# Reshaping a minibinder for a YebG family protein

The starting design is an 88-residue minibinder that lays its fourth strand alongside a strand of the target, a YebG family protein from Gammaproteobacteria.

Target sequence: MAVVAVWKCDRDGAMFDNKKDAEDHDKMLELAANITSLIENHIPKIDESVSESIGLLLAERRDLLAKACKGKPELLLEQHDASTVTPLVANQ

Starting binder: SNVSDEVLDKLYVLRVVRDGDYVYEFILDGRNLIINIFDAKTGRPLPYTIILPAKESPRDILRYLKANSDTALARLSYRVLKDIIDAQ

Folding the sequences together gives this model.
Amino acid sequence: MAVVAVWKCDRDGAMFDNKKDAEDHDKMLELAANITSLIENHIPKIDESVSESIGLLLAERRDLLAKACKGKPELLLEQHDASTVTPLVANQ
Amino acid sequence: SNVSDEVLDKLYVLRVVRDGDYVYEFILDGRNLIINIFDAKTGRPLPYTIILPAKESPRDILRYLKANSDTALARLSYRVLKDIIDAQ
């Protein structure tokens, strides 16, 4: 009977089967929080749930955003999950 | 030396070990071995927690660590967990 090791991201409790995915998820969440704060600082009447949703959306697409900034803005509209990791076990 | 698995299921035991550049906090909480890792110089935690869940007994974790002993952390974890169980 095998023990299945998990790396739990401490920000939201998401669980991964390897260290790199847990670290990448933490970086994504950190970026999401900073985008959220940026939006709220510049649009003070925005609903907090809306700014948080935008922050997460952009952070999940951060690689596409970087490419879009280099002259291919249409890349932001692709359905691409390369930088998004689905937890293997439900967040507890 | 042959403490029952039912007694082990009720344990909560904490051990702190420095090994090189890291400080490891080992927590045996029933059937889970939980490992928190801190940078030894700064005291800051790494951004993840390692969890080794057992299906029936903490002894399953010992067998797993013995069989998967190719890293220094696995070998340290084995020694720490074995010492906890043997002390019961």

The binder's P47, T49 and I51 make backbone hydrogen bonds with the target's D10, K8 and V6, while side chains from P47 to L52, plus Y64, pack against the target. Every structure and binding effect here is a computational prediction, not a measurement.

Each candidate is built on the best design so far, the incumbent, and replaces it only by outranking it. All changes are to the binder.

1. P47D/K55E improves predicted binding: agree or disagree? Disagree; it fares far worse, with no reliable placement on the target. The binder's loop residue P47 rests against the target's D26, while K55 only grazes M1. An aspartate near the target's acidic D10 and D26 may be repelled.

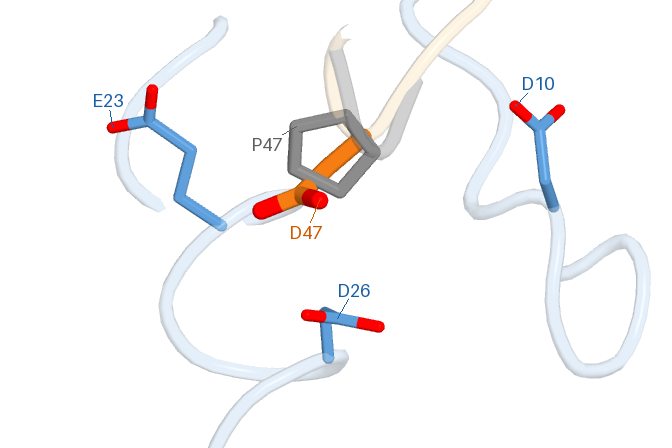
P47D overlaid on the incumbent's pose near target D10, E23 and D26, with the old side chain gray, the new one orange and target residues blue. In every panel, a dashed line is a polar contact in that particular model; the text counts only contacts that most of the models share.

2. Is I61W/Y64S a gain, a loss or neutral? A predicted loss, and the docking becomes uncertain. Both positions lie in the binder's second helix, where Y64 packs against the target's V3 and I61 brushes it. Serine may be too small to cover that valine, or tryptophan too bulky nearby.

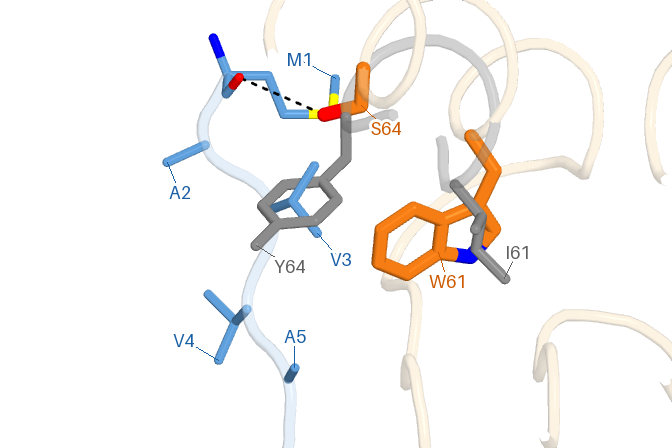
I61W and Y64S beside target M1 through A5.

3. Does Y48F/L52K carry a binding penalty? Yes, a large predicted one, leaving no convincing pose. On the binder's pairing strand, Y48 lies against the target's W7, K19 and E23, and L52 against V3 and A5. Phenylalanine drops only a hydroxyl, whereas lysine brings charge to a nonpolar patch, making it the likelier culprit.

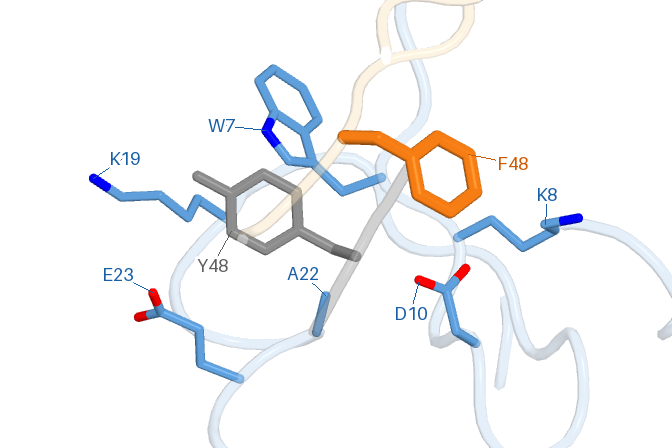
Y48F overlaid on the incumbent's pose near target W7, K19 and E23.

4. True or false: Y48Q/I51W loosens binding? True, and greatly so in the prediction, which settles on no clear complex. Glutamine removes the binder's aromatic ring from the target's W7. Tryptophan may also crowd the spot where the binder's I51 meets the target's K8.

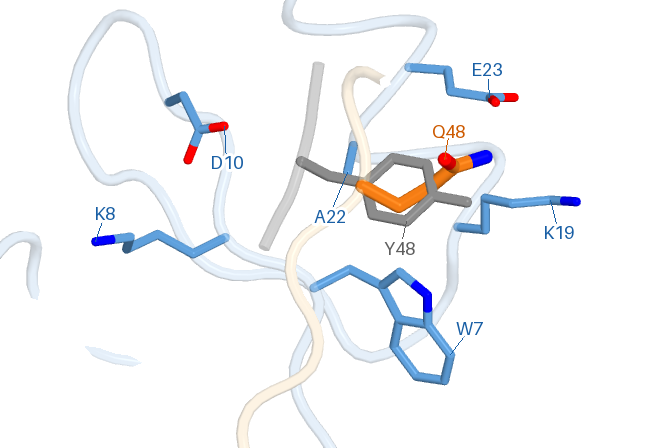
Y48Q overlaid on the incumbent's pose near target W7, K19 and E23.

5. Is Y48Q/K55W an improvement on the incumbent? No, it is a long step backward in predicted binding, again without a trustworthy pose. Since the binder's K55 hardly reaches the target, suspicion falls mainly on losing the tyrosine that bridges the target's strand and helix.

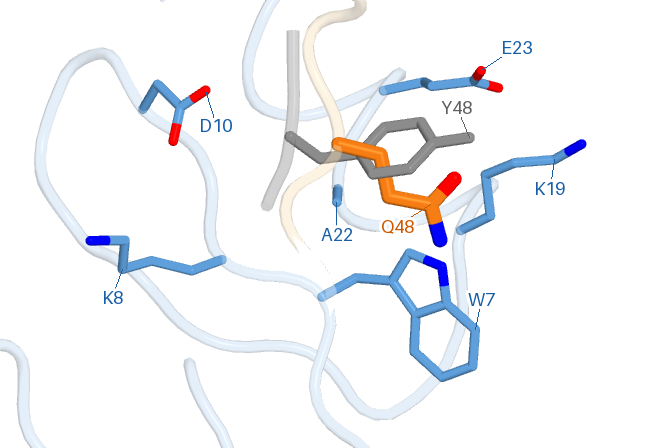
Y48Q overlaid on the incumbent's pose, with target W7, K19 and A22.

6. Would you agree that I51Y/I61V makes a better binder? The prediction disagrees: it is worse, and its placement is doubtful. Isoleucine's branched side chain suits a strand, so tyrosine may disturb the binder's pairing with the target's V6. I61V trims a residue with only a faint contact to the target's V3.

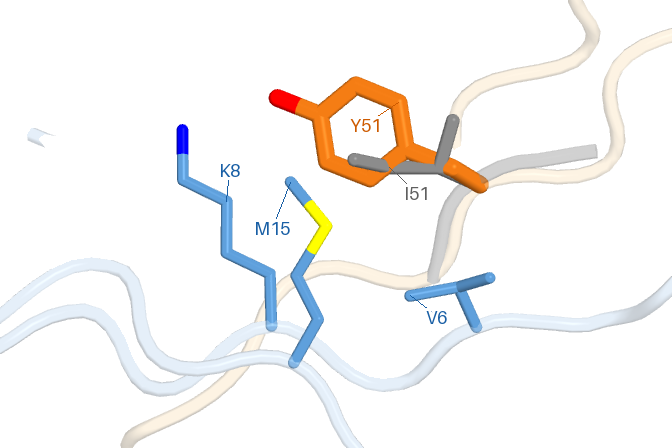
I51Y near target V6, K8 and M15.

7. Would you call K55L/I85L a gain, a loss or neutral? Neutral, as modelled, so the starting design stays. The binder's loop gives up its glancing contact with the target's M1, and position 85, in the third helix, has no lasting target contact before or after. Little seems to be at stake.

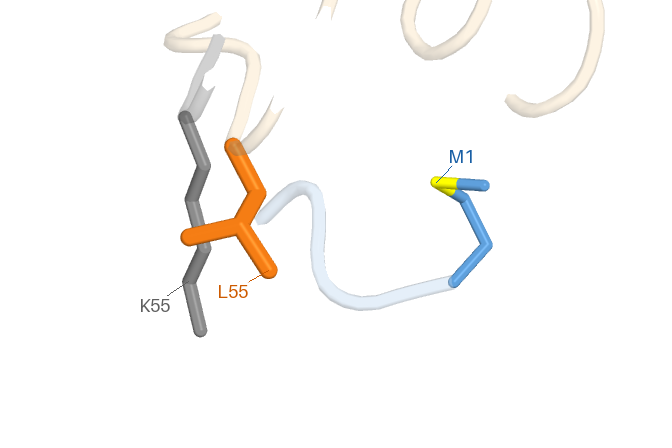
K55L near target M1.

8. Is there a binding penalty for I51A/Y64V? Yes, a heavy one is predicted, and no dependable pose emerges. Both binder side chains shrink, which probably strips packing from the target's K8 and V3 at once. Alanine also favors strands less than isoleucine does.

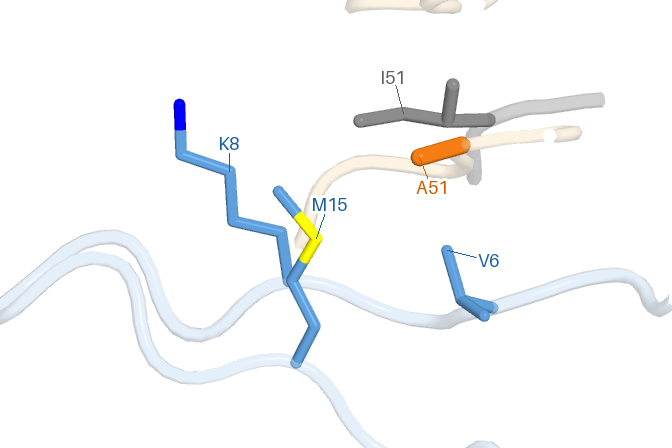
I51A near target V6, K8 and M15.

9. True or false: L52R/Y64F binds less tightly than the incumbent? True, far less by prediction, with the docking unresolved. Phenylalanine keeps a ring that could still cover the target's V3. Arginine is the stronger suspect, putting charge where the binder's leucine meets the target's nonpolar V3 and A5.

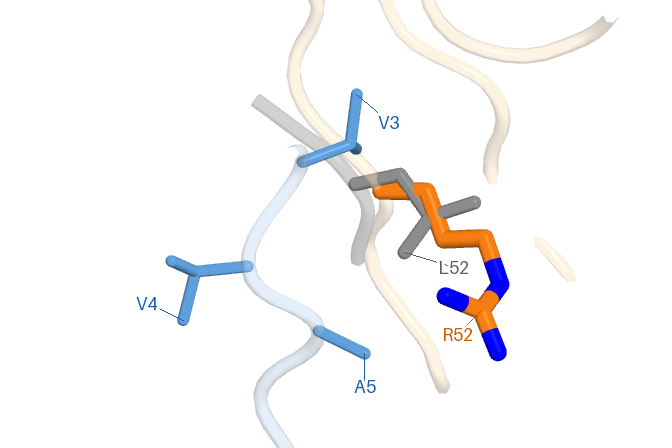
L52R beside target V3, V4 and A5.

10. Does P47D/Y48W improve on the incumbent? No, predicted binding falls steeply and the binder finds no firm seat. Aspartate again replaces proline beside the target's acidic D10 and D26. Tryptophan stays aromatic but may not fit among the target's W7, K19 and E23.

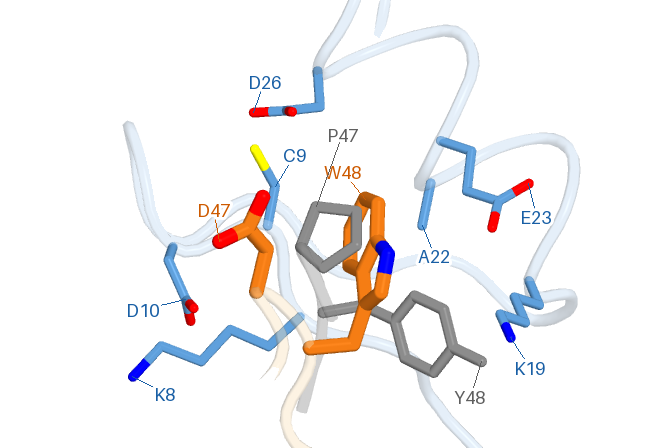
P47D and Y48W near target D10, K19, E23 and D26.

11. I51E/L52K makes a better binder: agree or disagree? Disagree; it is predicted to be much worse and lacks a credible pose. Glutamate could in principle pair with the target's K8, but two adjacent hydrophobic residues on the binder's strand become charged, probably sacrificing their packing on the target's K8, V3 and A5.

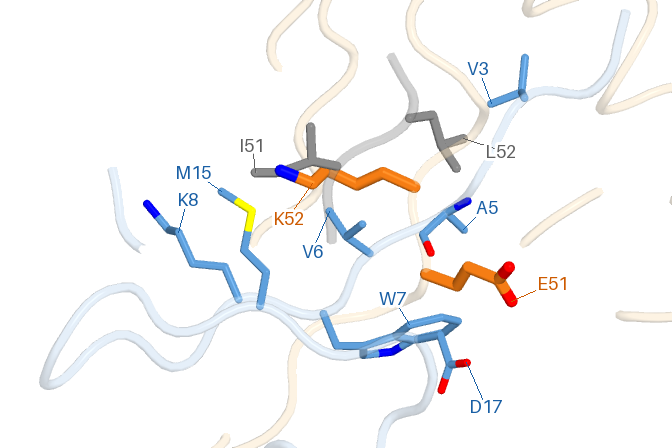
I51E and L52K overlaid on the incumbent's pose near target V3, A5 and K8.

12. Is Y48S/Y64F a gain, a loss or neutral? A large predicted loss, with no well-defined complex. The binder keeps a ring at 64, where tyrosine meets the target's V3, but serine at 48 is probably too short to span the target's W7, K19 and E23.

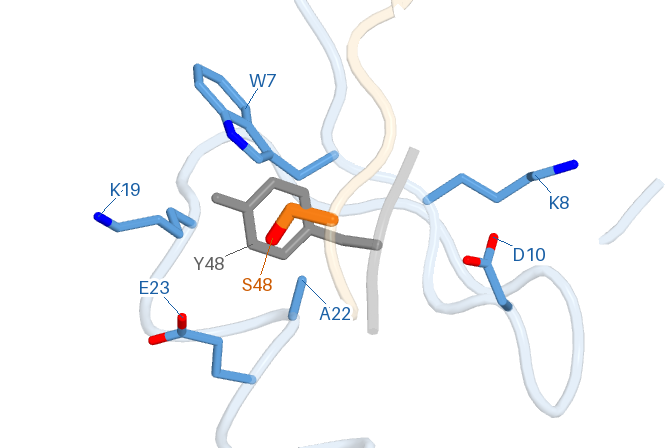
Y48S overlaid on the incumbent's pose near target W7, K19 and E23.

13. Does V16R/L46E carry a binding penalty? None; it brings a large predicted bonus and becomes the incumbent. Position 16, on the binder's first strand, makes no stable target contact either way. Loop position 46 trades a light touch on the target's D10 for a glutamate near its E23, normally an unfavorable meeting of like charges. These contacts do not explain the gain, and neither change can be credited alone.

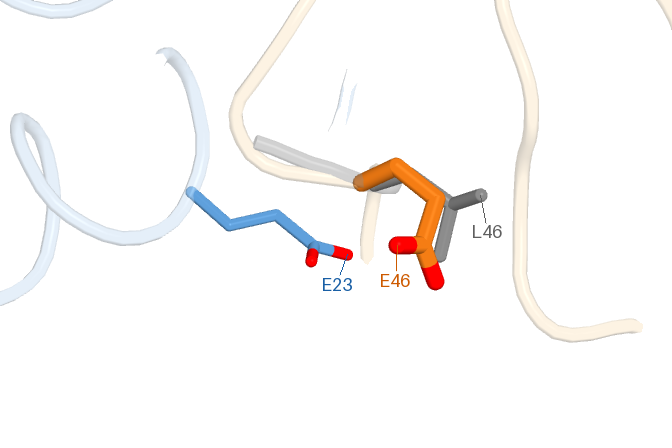
L46E near target E23.

14. True or false: L52N/N68M weakens binding? True, severely in the prediction, and the placement becomes unreliable. The binder's loop residue N68 has no regular target contact to lose. Asparagine at 52 is uncharged but polar, hinting that the target's V3 and A5 prefer a hydrophobic partner.

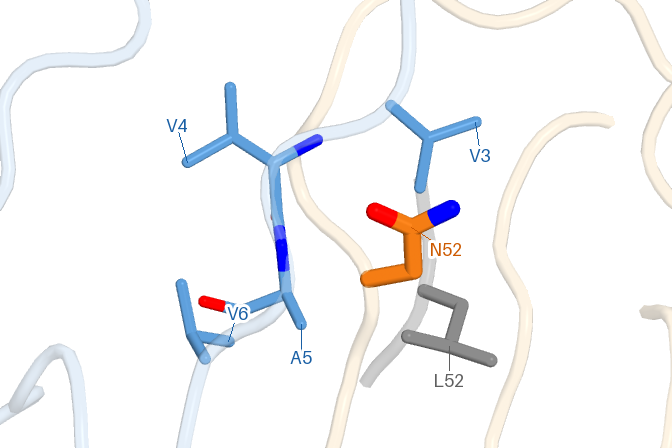
L52N overlaid on the incumbent's pose beside target V3 through V6.

15. Is Y48S/T49E an improvement? No, it is a major predicted setback, with no assured docking. Besides losing the ring against the target's W7, the binder swaps T49, which hydrogen-bonds to the target's D10, for a glutamate that may repel it.

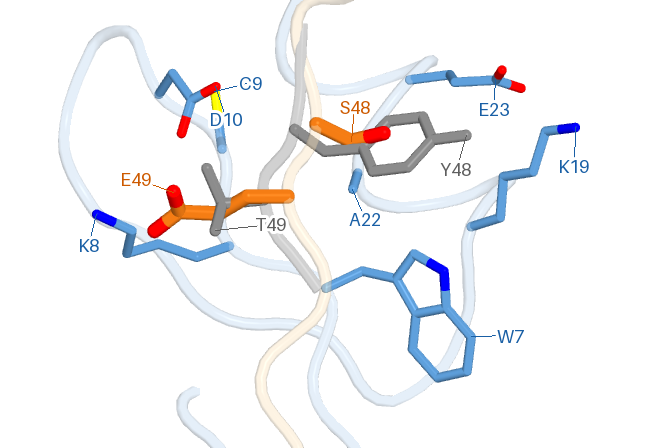
Y48S and T49E overlaid on the incumbent's pose near target W7, K8 and D10.

16. Would you agree that L52E/P53L binds better? The prediction disagrees strongly: it is far worse, and its pose is uncertain. The binder's P53, on the pairing strand, only skims the target's A2, V3 and V4. Any benefit from replacing it could be swamped by putting glutamate against the target's nonpolar V3 and A5.

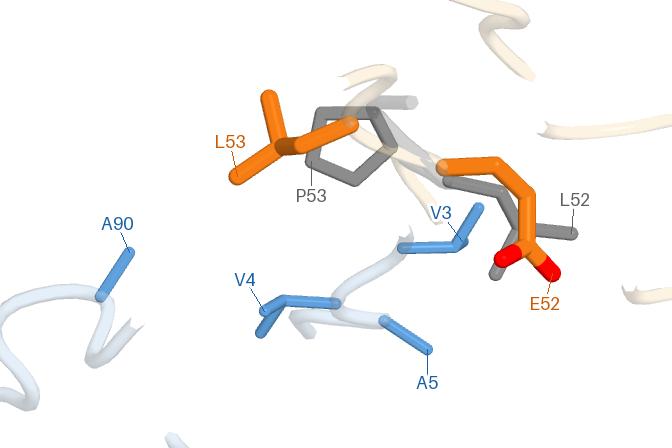
L52E and P53L near target V3, V4 and A5.

17. Is P53R/L73Y a gain, a loss or neutral? A predicted gain, and both changes join the incumbent. The binder's R53 makes a backbone hydrogen bond with the target's V4, plausibly because arginine has the backbone NH that proline lacks. Position 73, in the third helix, goes from no steady contact to brushing the target's W7. The binder's D60 and Y64 pick up packing on the target's A2 and A5, respectively, while L52 lets go of V3. The longer strand pairing may help, though neither change is tested alone.

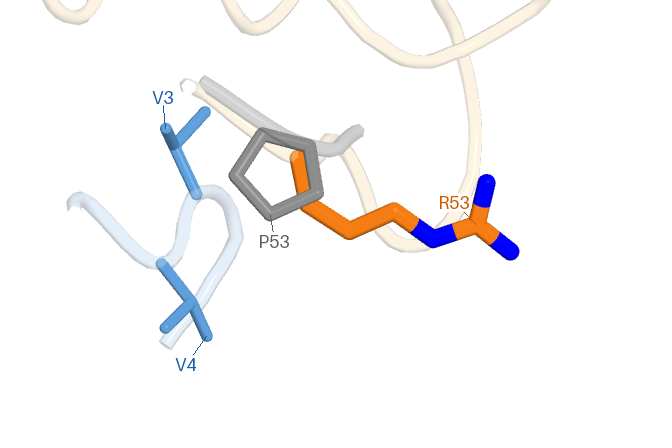
P53R beside target V3 and V4.

18. Is there a binding penalty for T49K/I61W? Yes, a predicted penalty, so the incumbent stays. The binder's K49 keeps its backbone bond to the target's K8 and turns the hydrogen bond with D10 into a salt bridge, while W61 packs more fully on V3. The binder's Y48 and K55 gain packing on the target's A22 and V4, but Y64 loses A5. Those mostly added contacts do not account for the decline.

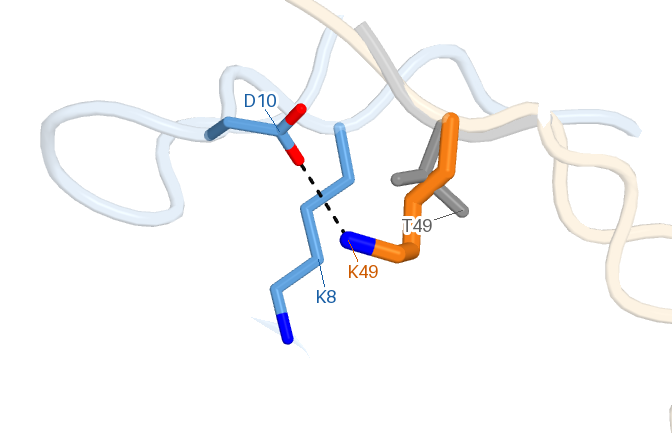
T49K near target K8 and D10.

The best design is candidate 17, carrying V16R/L46E/P53R/L73Y. It is predicted to bind far better than the start, with a confidently modelled interface.

Final binder: SNVSDEVLDKLYVLRRVRDGDYVYEFILDGRNLIINIFDAKTGRPEPYTIILRAKESPRDILRYLKANSDTAYARLSYRVLKDIIDAQ

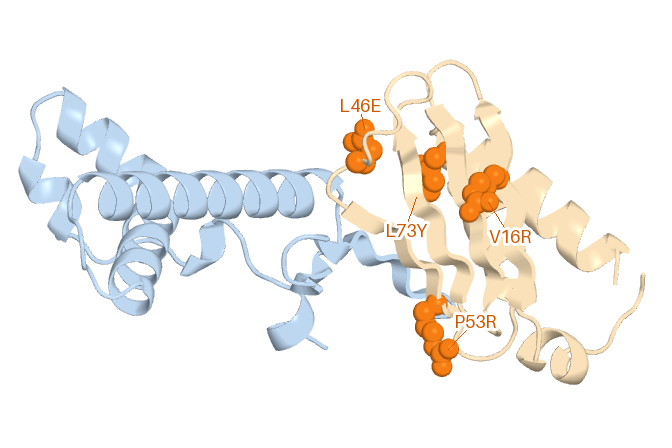
The final complex, with the target pale blue, the binder pale orange and the changed side chains as orange spheres.

So what does this target want? The predictions favor a long strand pairing, with binder positions 47, 49, 51, 53 and 55 bonding through their backbones to the target's D10, K8, V6, V4 and A2. That argues for a residue other than proline at 53.

Among side chains, they favor proline at 47 against the target's D26, tyrosine at 48 across W7, K19 and E23, and threonine at 49 beside D10. Hydrophobic I50, I51 and L52 cover the target's strand, with Y64 over its V3 and A5 and D60 against its A2. R16 with E46, and R53 with Y73, are worth keeping as pairs.

The predictions disfavor polar or charged residues at 52, replacing Y48 or I51, aspartate at 47, tryptophan at 61 and shrinking Y64. Since changes always come in pairs, these preferences are inferences, firmest at 48, 51 and 52, where varied substitutions all accompany worse predicted binding.